User: How can a nanobody grip a patch of thioredoxin where exposed hydrophobic side chains lie among backbone groups that must shed water to be buried? The protein comes from an unclassified Candidatus Omnitrophota bacterium.

Target: MSGSIIELNDAKFKSEVGASKIPVMVDFWASWCGPCKMMSPIVEEVAGEYSGKIKMAKLSVEDNPAMATQLGIMNIPTFVFFKNGEEVSRFSGAVSKKELVKHVEEIING

Starting nanobody: QVQLVETGGGLVQPGGSLRLSCTASGFIFDRVDLTWYRQAPGKQRELVAVIFSGDGSTNYTDSVRGRFTISRDNTKNMVYLQMNSLKPEDTAVYYCNVLFNPSWGQGTQVTVSS

Backbone model:
Amino acid sequence: MSGSIIELNDAKFKSEVGASKIPVMVDFWASWCGPCKMMSPIVEEVAGEYSGKIKMAKLSVEDNPAMATQLGIMNIPTFVFFKNGEEVSRFSGAVSKKELVKHVEEIING
Amino acid sequence: QVQLVETGGGLVQPGGSLRLSCTASGFIFDRVDLTWYRQAPGKQRELVAVIFSGDGSTNYTDSVRGRFTISRDNTKNMVYLQMNSLKPEDTAVYYCNVLFNPSWGQGTQVTVSS
């Protein structure tokens, strides 16, 4: 019952992101990251509101360092948006729900 | 290319203090999270402290909370670790890094012994 957010690991990343027929947002996070924990409930709310329009996923960089390294993640939280398996944008840091929705809407409508 | 140079280690008595410094280059300094790790003999490298680029917040491993302070100076591309109330278990090689960078500097040795 993790809701609408898919938990990734390095092994599942390419299939879950690459096979998706809708945009994917991946939340790169760690358990020791205070700003990441502040964003978690906001991401859950937006995931519910945009169910079926964007796939929300998360990847713990503590347990899965390979993708974070490959994508050049150097600060967290970082949110990376994919369309058709390719990164189209990213942003970093804790933001308001309104600001997250703005990013999501740009990806869905662009 | 990321380059990391740690300094400030040394031999200190229990209860003493040291300030570690790190110069870091090869990235946009104010956009990266900065860390200190340490590795004691025979142990795996462990995260000691992190300072987040977004809001400037910090976090620490429990064994150093209240005793160590991480800080950054974005104008000098420096990260620091102020270590107070040092204990023998703090003996280790200390490394700074950019979060998730796979390359490490040489580190700086801290030895806490009477």
């Amino acid at each position: 019952m993790s809701g609408s957010i898919i938990e990734l690991n390095d092994a599942k990343f390419k299939s879950e992101v690459g096979a998706s027929k809708i945009p994917v947002m991946v939340d790169f996070w760690a358990s020791w990251c205070g700003p990441c924990k502040m964003m978690s409930p906001i991401v859950e709310e937006v995931a519910g509101e945009y169910s079926g329009k964007i796939k929300m996923a998360k990847l713990s960089v503590e347990d899965n360092p390979a993708m974070a390294t490959q994508l050049g993640i150097m600060n967290i939280p970082t949110f990376v948006f994919f369309k058709n398996g390719e990164e189209v944008s990213r942003f970093s840091g804790a933001v308001s729900k309104k600001e997250l929705v703005k990013h999501v809407e740009e990806i869905i409508n662009g | 290319q990321v380059q990391l140079v740690e300094t400030g280690g040394g031999l200190v008595q229990p209860g003493g203090s040291l300030r570690l410094s790190c110069t870091a280059s090869g990235f946009i300094f104010d956009r990266v999270d900065l860390t200190w790790y340490r590795q004691a003999p025979g142990k795996q490298r462990e995260l000691v402290a992190v300072i987040f680029s977004g809001d400037g917040s910090t976090n620490y491993t429990d064994s150093v909370r209240g005793r160590f302070t991480i800080s950054r100076d974005n104008t000098k591309n420096m990260v620091y670790l102020q270590m107070n109330s040092l204990k023998p278990e703090d003996t280790a090689v200390y490394y700074c890094n950019v979060l998730f960078n796979p390359s490490w500097g040489q580190g700086t040795q801290v030895t806490v012994s009477s």

Reply: It has to cover the greasy surface while offering the polar groups new partners. All structures and binding effects here are computed, with no experimental test. Numbering runs sequentially along each chain, following no antibody scheme.

Initially, binder Leu47, Val50, Phe52 and Leu99 surround target Trp32, while the binder's CDR1 loop lies along target Met74, Asn75 and Ile76.

User: What happens with p.Phe27Leu/p.Asp33Gln/p.Leu99Phe, in CDR1 and CDR3?

Reply: This variant is predicted to bind worse than the start. Binder Asp33 originally hydrogen-bonds to the backbone of target Met74 and Ile76, Leu99 rests against target Trp32 and Ile76, and Phe27 grazes target Met74. The variant has no reliable placement, and no single change can be blamed.

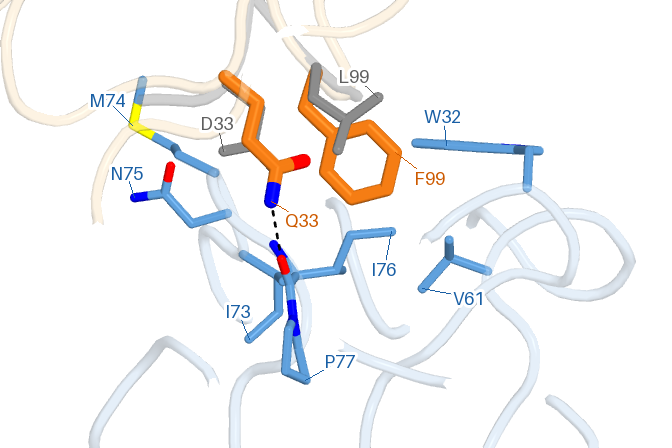
Binder p.Leu99Phe and p.Asp33Gln near target Trp32, Met74 and Ile76, with old side chains gray, new ones orange and target residues blue. Dashes in these pictures mark polar contacts in a single prediction; the text follows the consensus of the predictions, so the two can differ.

User: And p.Ser53Thr, in CDR2?

Reply: Predicted binding is about the same, so the starting design stays. Serine's hydrogen bond to target Asn75 gives way to packing by threonine. Binder Arg31 also loses its backbone hydrogen bond to that asparagine, and Pro102 leaves target Thr69. The new packing may offset these losses.

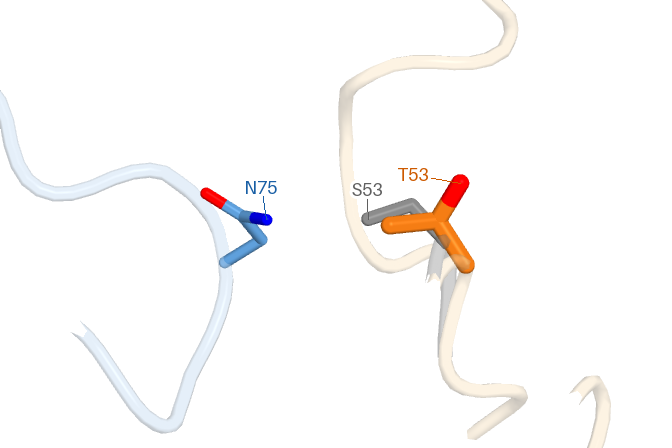
Binder p.Ser53Thr beside target Asn75.

User: What about isoleucines, with p.Phe27Ile/p.Asp33Ile/p.Leu99Ile?

Reply: The modelled interaction gets weaker, and no dependable complex emerges. Isoleucine cannot reproduce binder Asp33's side-chain hydrogen bond to target Ile76, and it branches closer to the backbone than the leucine beside target Trp32. Either could matter.

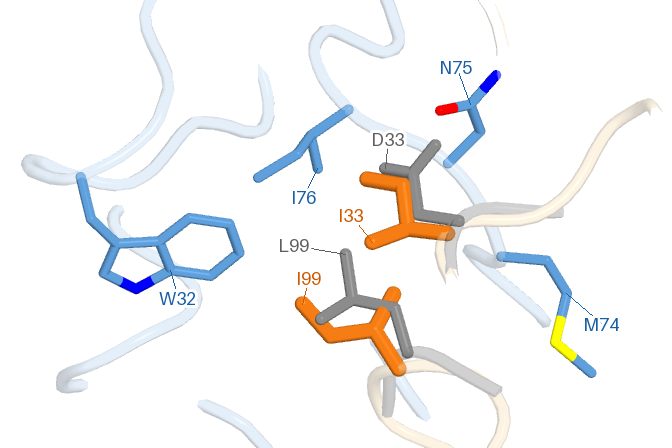
Binder p.Leu99Ile and p.Asp33Ile with target Trp32, Met74, Asn75 and Ile76.

User: How does p.Val32Leu/p.Leu99Ala/p.Phe100Arg fare?

Reply: It is a predicted loss, with its position on the target uncertain. In the start, binder Val32 touches target Met74, and Phe100 covers target Val61, Ile73 and Ile76. Bringing a charge to that nonpolar patch while shortening binder Leu99 is plausibly costly, though the changes are not separated.

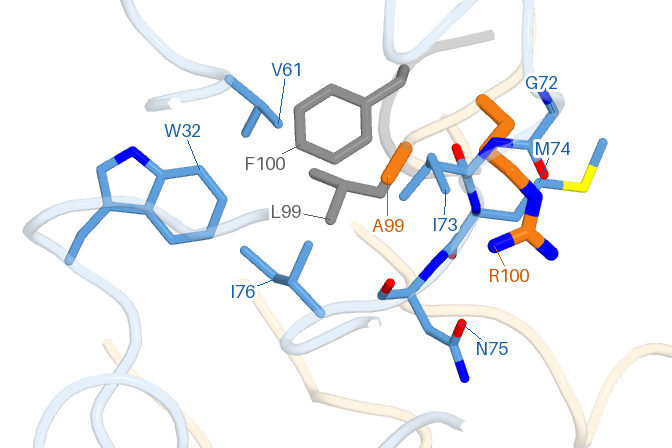
Binder p.Phe100Arg and p.Leu99Ala, overlaid on the earlier pose, near target Trp32, Val61 and Ile73.

User: What does p.Arg31His/p.Val50Leu/p.Ser53Gly do?

Reply: It is predicted to bind worse. Binder Arg31 and Ser53 normally hydrogen-bond to target Asn75, and Val50 meets target Trp32. Glycine removes a hydroxyl and leucine might crowd the tryptophan, but without a trustworthy structure these remain guesses.

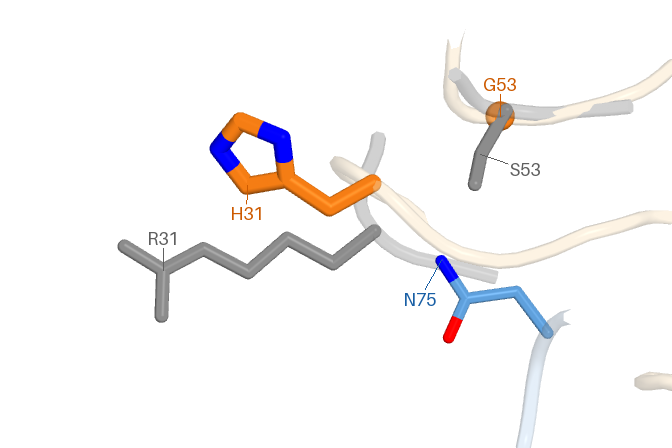
Binder p.Arg31His and p.Ser53Gly around target Asn75.

User: And p.Phe52Met alone, in CDR2?

Reply: Modelled binding weakens. The phenylalanine lies against target Trp32, Cys33, Pro35 and Ile76, whereas the methionine variant finds no convincing fit. A flexible hydrophobic chain apparently cannot stand in for the ring.

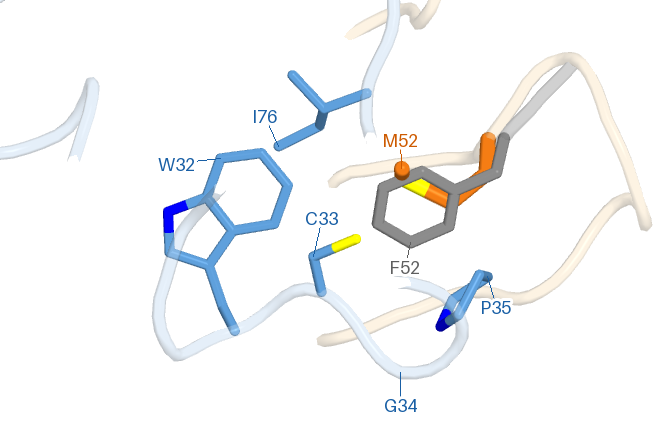
Binder p.Phe52Met among target Trp32, Cys33, Pro35 and Ile76.

User: What about p.Arg31Tyr/p.Asp33Tyr/p.Ser57Gln?

Reply: The prediction is a loss relative to the start, with the new contacts unresolved. Binder Ser57 only skims target Pro35, while Asp33 sits against the target backbone. A bulky tyrosine there is a reasonable suspect, although the other changes may contribute.

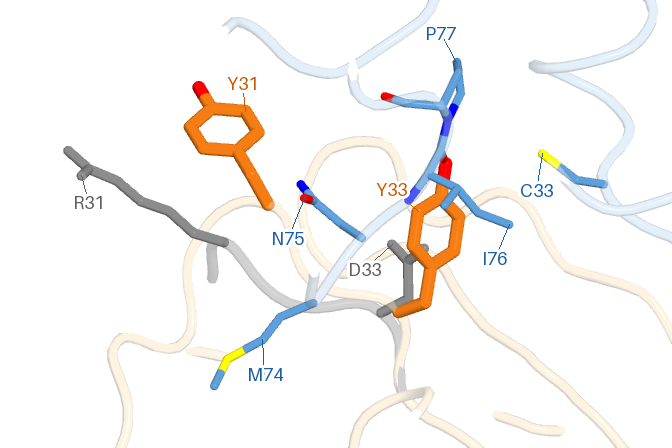
Binder p.Asp33Tyr and p.Arg31Tyr, overlaid on the earlier pose, beside target Met74, Asn75 and Ile76.

User: How about p.Phe52Gln?

Reply: This is a predicted gain and becomes the best design so far. Glutamine keeps contact with target Trp32, gives up the ring's other packing, and hydrogen-bonds to the backbone of target Ile76. Binder Asn59 also settles against the tryptophan. Since similarly sized methionine loses ground, the likely advantage is the amide satisfying a backbone polar group.

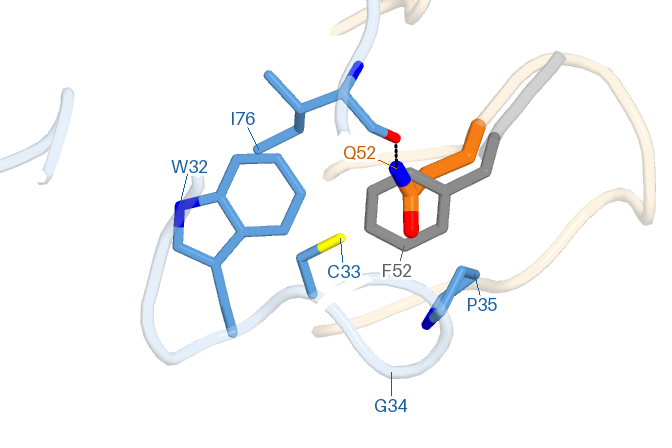
Binder p.Phe52Gln among target Trp32, Cys33, Pro35 and Ile76.

User: With Gln52 kept, what comes of p.Gly54Tyr/p.Ser57Val/p.Phe100Leu?

Reply: The modelled interaction gets stronger, and all three changes carry forward. Binder Tyr54 reaches target Pro35 and Ala94, where glycine has no lasting contact, and Val57 rests more fully on that proline than serine does. Binder Leu100 retains target Val61, Ala68 and Ile73, adding Pro65 but losing a backbone hydrogen bond to Thr69. Wider nonpolar coverage may explain the joint result.

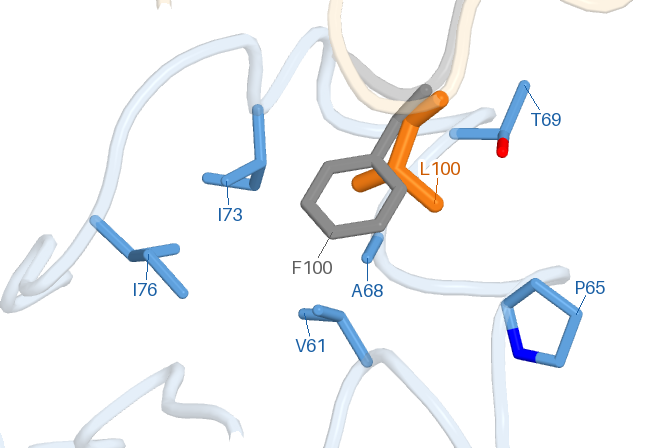
Binder p.Phe100Leu near target Val61, Pro65, Ala68 and Ile73.

User: What follows from p.Val32Ile/p.Gln52Ile/p.Leu99Lys?

Reply: It is predicted to bind far worse than the best design so far, and cannot be placed reliably. Isoleucine lacks binder Gln52's hydrogen-bonding amide. Lysine puts a charge where binder Leu99 now nestles against target Trp32, Met74, Asn75 and Ile76. Both are plausible causes.

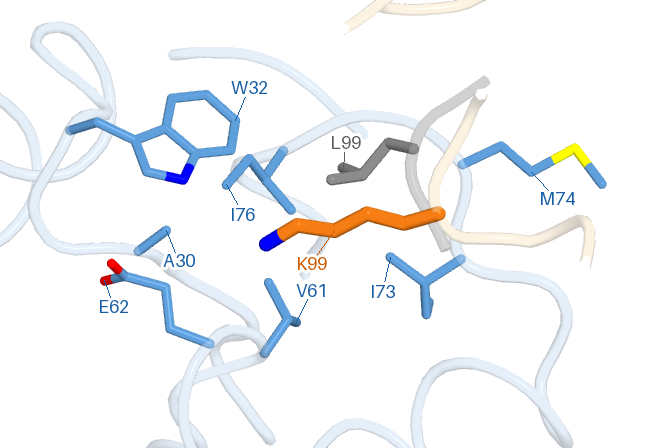
Binder p.Leu99Lys, overlaid on the earlier pose, near target Trp32, Val61, Met74 and Ile76.

User: And p.Tyr54Leu?

Reply: Predicted binding gets weaker. Leucine meets target Asn75 and Ser92 instead of Pro35 and Ala94. Elsewhere, binder Val98 loses target Met74, and binder Leu99 loses target Ile76. Hydrophobicity alone seems insufficient here, perhaps because the ring's shape suits the proline.

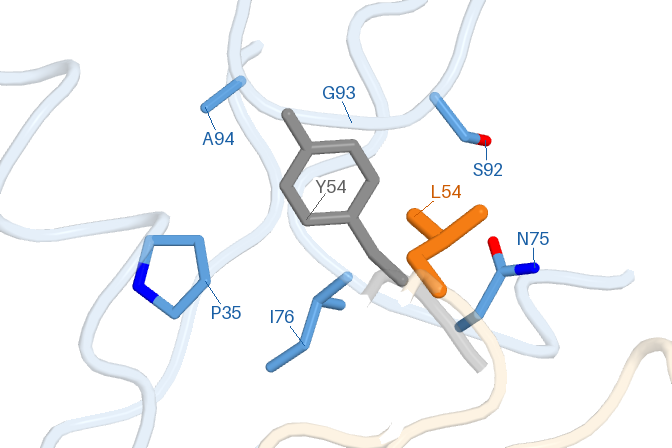
Binder p.Tyr54Leu with target Pro35, Asn75, Ser92 and Ala94.

User: What about p.Asp33Gln/p.Tyr54Val/p.Val98Phe?

Reply: A large predicted loss follows, with no well-defined complex. The changes lengthen the binder side chain bonded to target Ile76, remove the ring over target Pro35, and add bulk beside target Met74. Their separate costs are unknown.

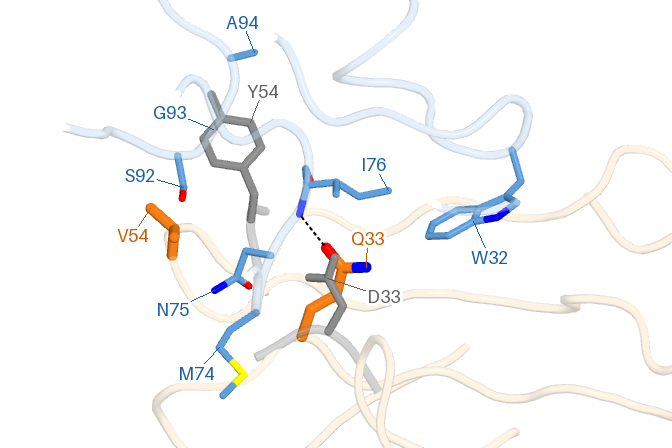
Binder p.Asp33Gln and p.Tyr54Val near target Met74, Ile76 and Ala94.

User: How does p.Tyr54Thr compare?

Reply: The modelled interaction is much weaker than with tyrosine. Threonine merely brushes target Gly93, giving up the contacts with Pro35 and Ala94. Together with the leucine result, this suggests that the position rewards reach and a broad face.

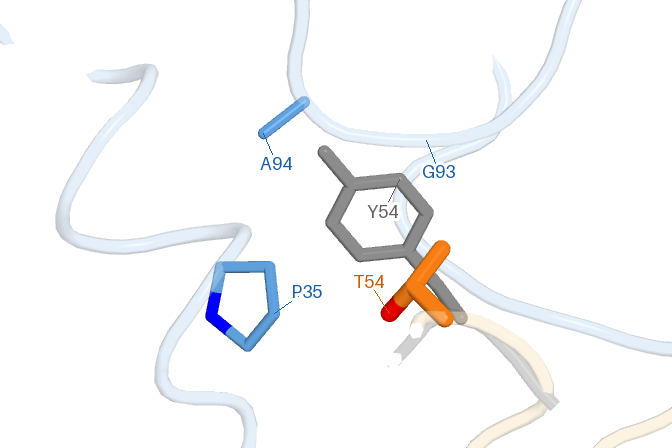
Binder p.Tyr54Thr beside target Pro35, Gly93 and Ala94.

User: What does p.Leu99Val do by itself?

Reply: It is predicted to bind far worse. Leucine bridges target Trp32 and the stretch from Met74 to Ile76, while the valine variant has no credible docked arrangement. Being shorter and branched nearer the backbone, valine probably cannot fill that space.

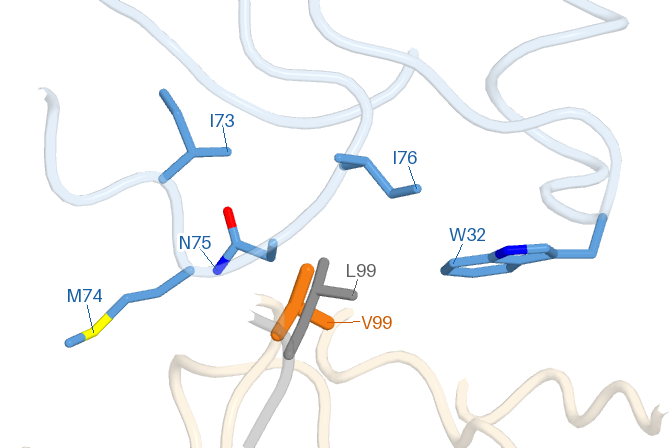
Binder p.Leu99Val with target Trp32, Met74, Asn75 and Ile76.

User: And p.Ile28Glu/p.Arg31Glu/p.Ser53Val?

Reply: This variant is predicted to bind better and becomes the best design so far. Binder Glu31 keeps the backbone hydrogen bond to target Asn75, and Val53 packs against that asparagine in place of serine's hydrogen bond. Binder position 28 makes no steady contact before or after, while Val98 and Leu99 lose touch with target Met74 and Ile76, respectively. These contacts do not readily explain the gain.

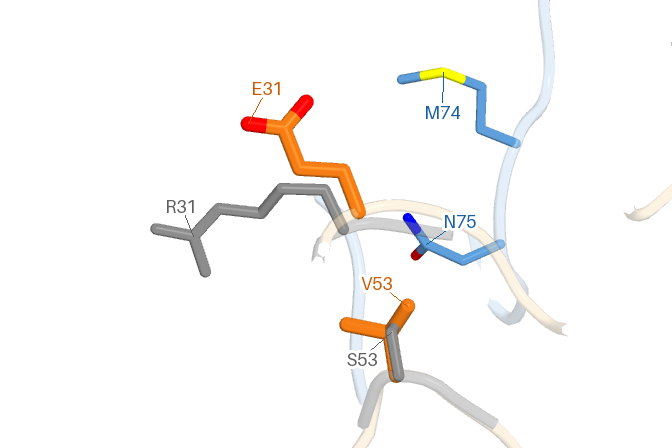
Binder p.Arg31Glu and p.Ser53Val beside target Met74 and Asn75.

User: What happens with p.Asp33Lys?

Reply: Predicted binding falls sharply, so aspartate stays. It pairs backbone to backbone with target Met74, leans on Asn75 and hydrogen-bonds to the Ile76 backbone. Lysine is longer, oppositely charged and unable to accept that last bond, which may be why no stable placement is predicted.

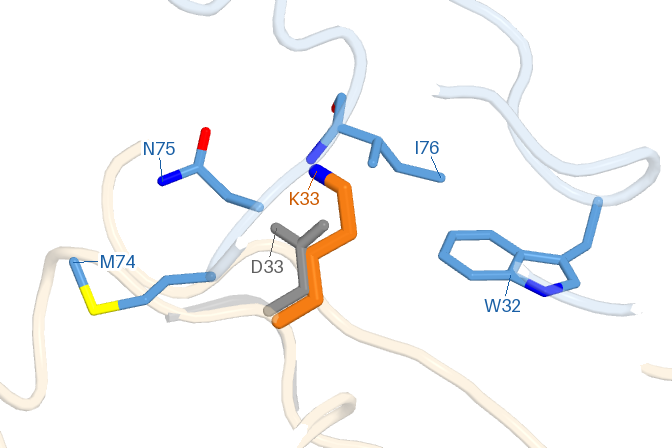
Binder p.Asp33Lys, overlaid on the earlier pose, near target Trp32, Met74, Asn75 and Ile76.

User: Which design comes out best overall?

Reply: The one carrying p.Ile28Glu/p.Arg31Glu/p.Phe52Gln/p.Ser53Val/p.Gly54Tyr/p.Ser57Val/p.Phe100Leu. It is predicted to bind far better than the start, with a confidently modelled interface.

Final nanobody: QVQLVETGGGLVQPGGSLRLSCTASGFEFDEVDLTWYRQAPGKQRELVAVIQVYDGVTNYTDSVRGRFTISRDNTKNMVYLQMNSLKPEDTAVYYCNVLLNPSWGQGTQVTVSS

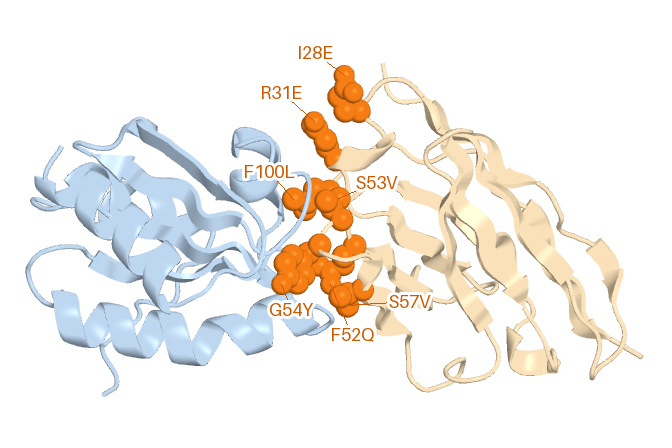
The whole final complex, with the target pale blue, the binder pale orange and side chains that differ from the start as orange spheres.

User: So what does this target want from a binder?

Reply: The predictions favor polar partners for the target's backbone, surrounded by closely fitted nonpolar contacts. Binder Asp33 and Gln52 supply the hydrogen bonds to target Ile76. Binder Leu99 covers target Trp32 and Met74, and Tyr54 lays an aromatic ring across target Pro35, Gly93 and Ala94. Single changes support each of these choices.

Binder Val57 on target Pro35, Leu100 on the patch around target Val61, and Glu31 and Val53 at target Asn75 are favored only as parts of combinations. Binder Leu47, Val50 and Asn59 remain around target Trp32, and binder Val32 against target Met74, with their individual worth untested.

The predictions argue against lysine at binder position 33, methionine at 52, leucine or threonine at 54, and valine at 99. Less directly, they discourage other replacements for Asp33 and positive charges at 99 or 100.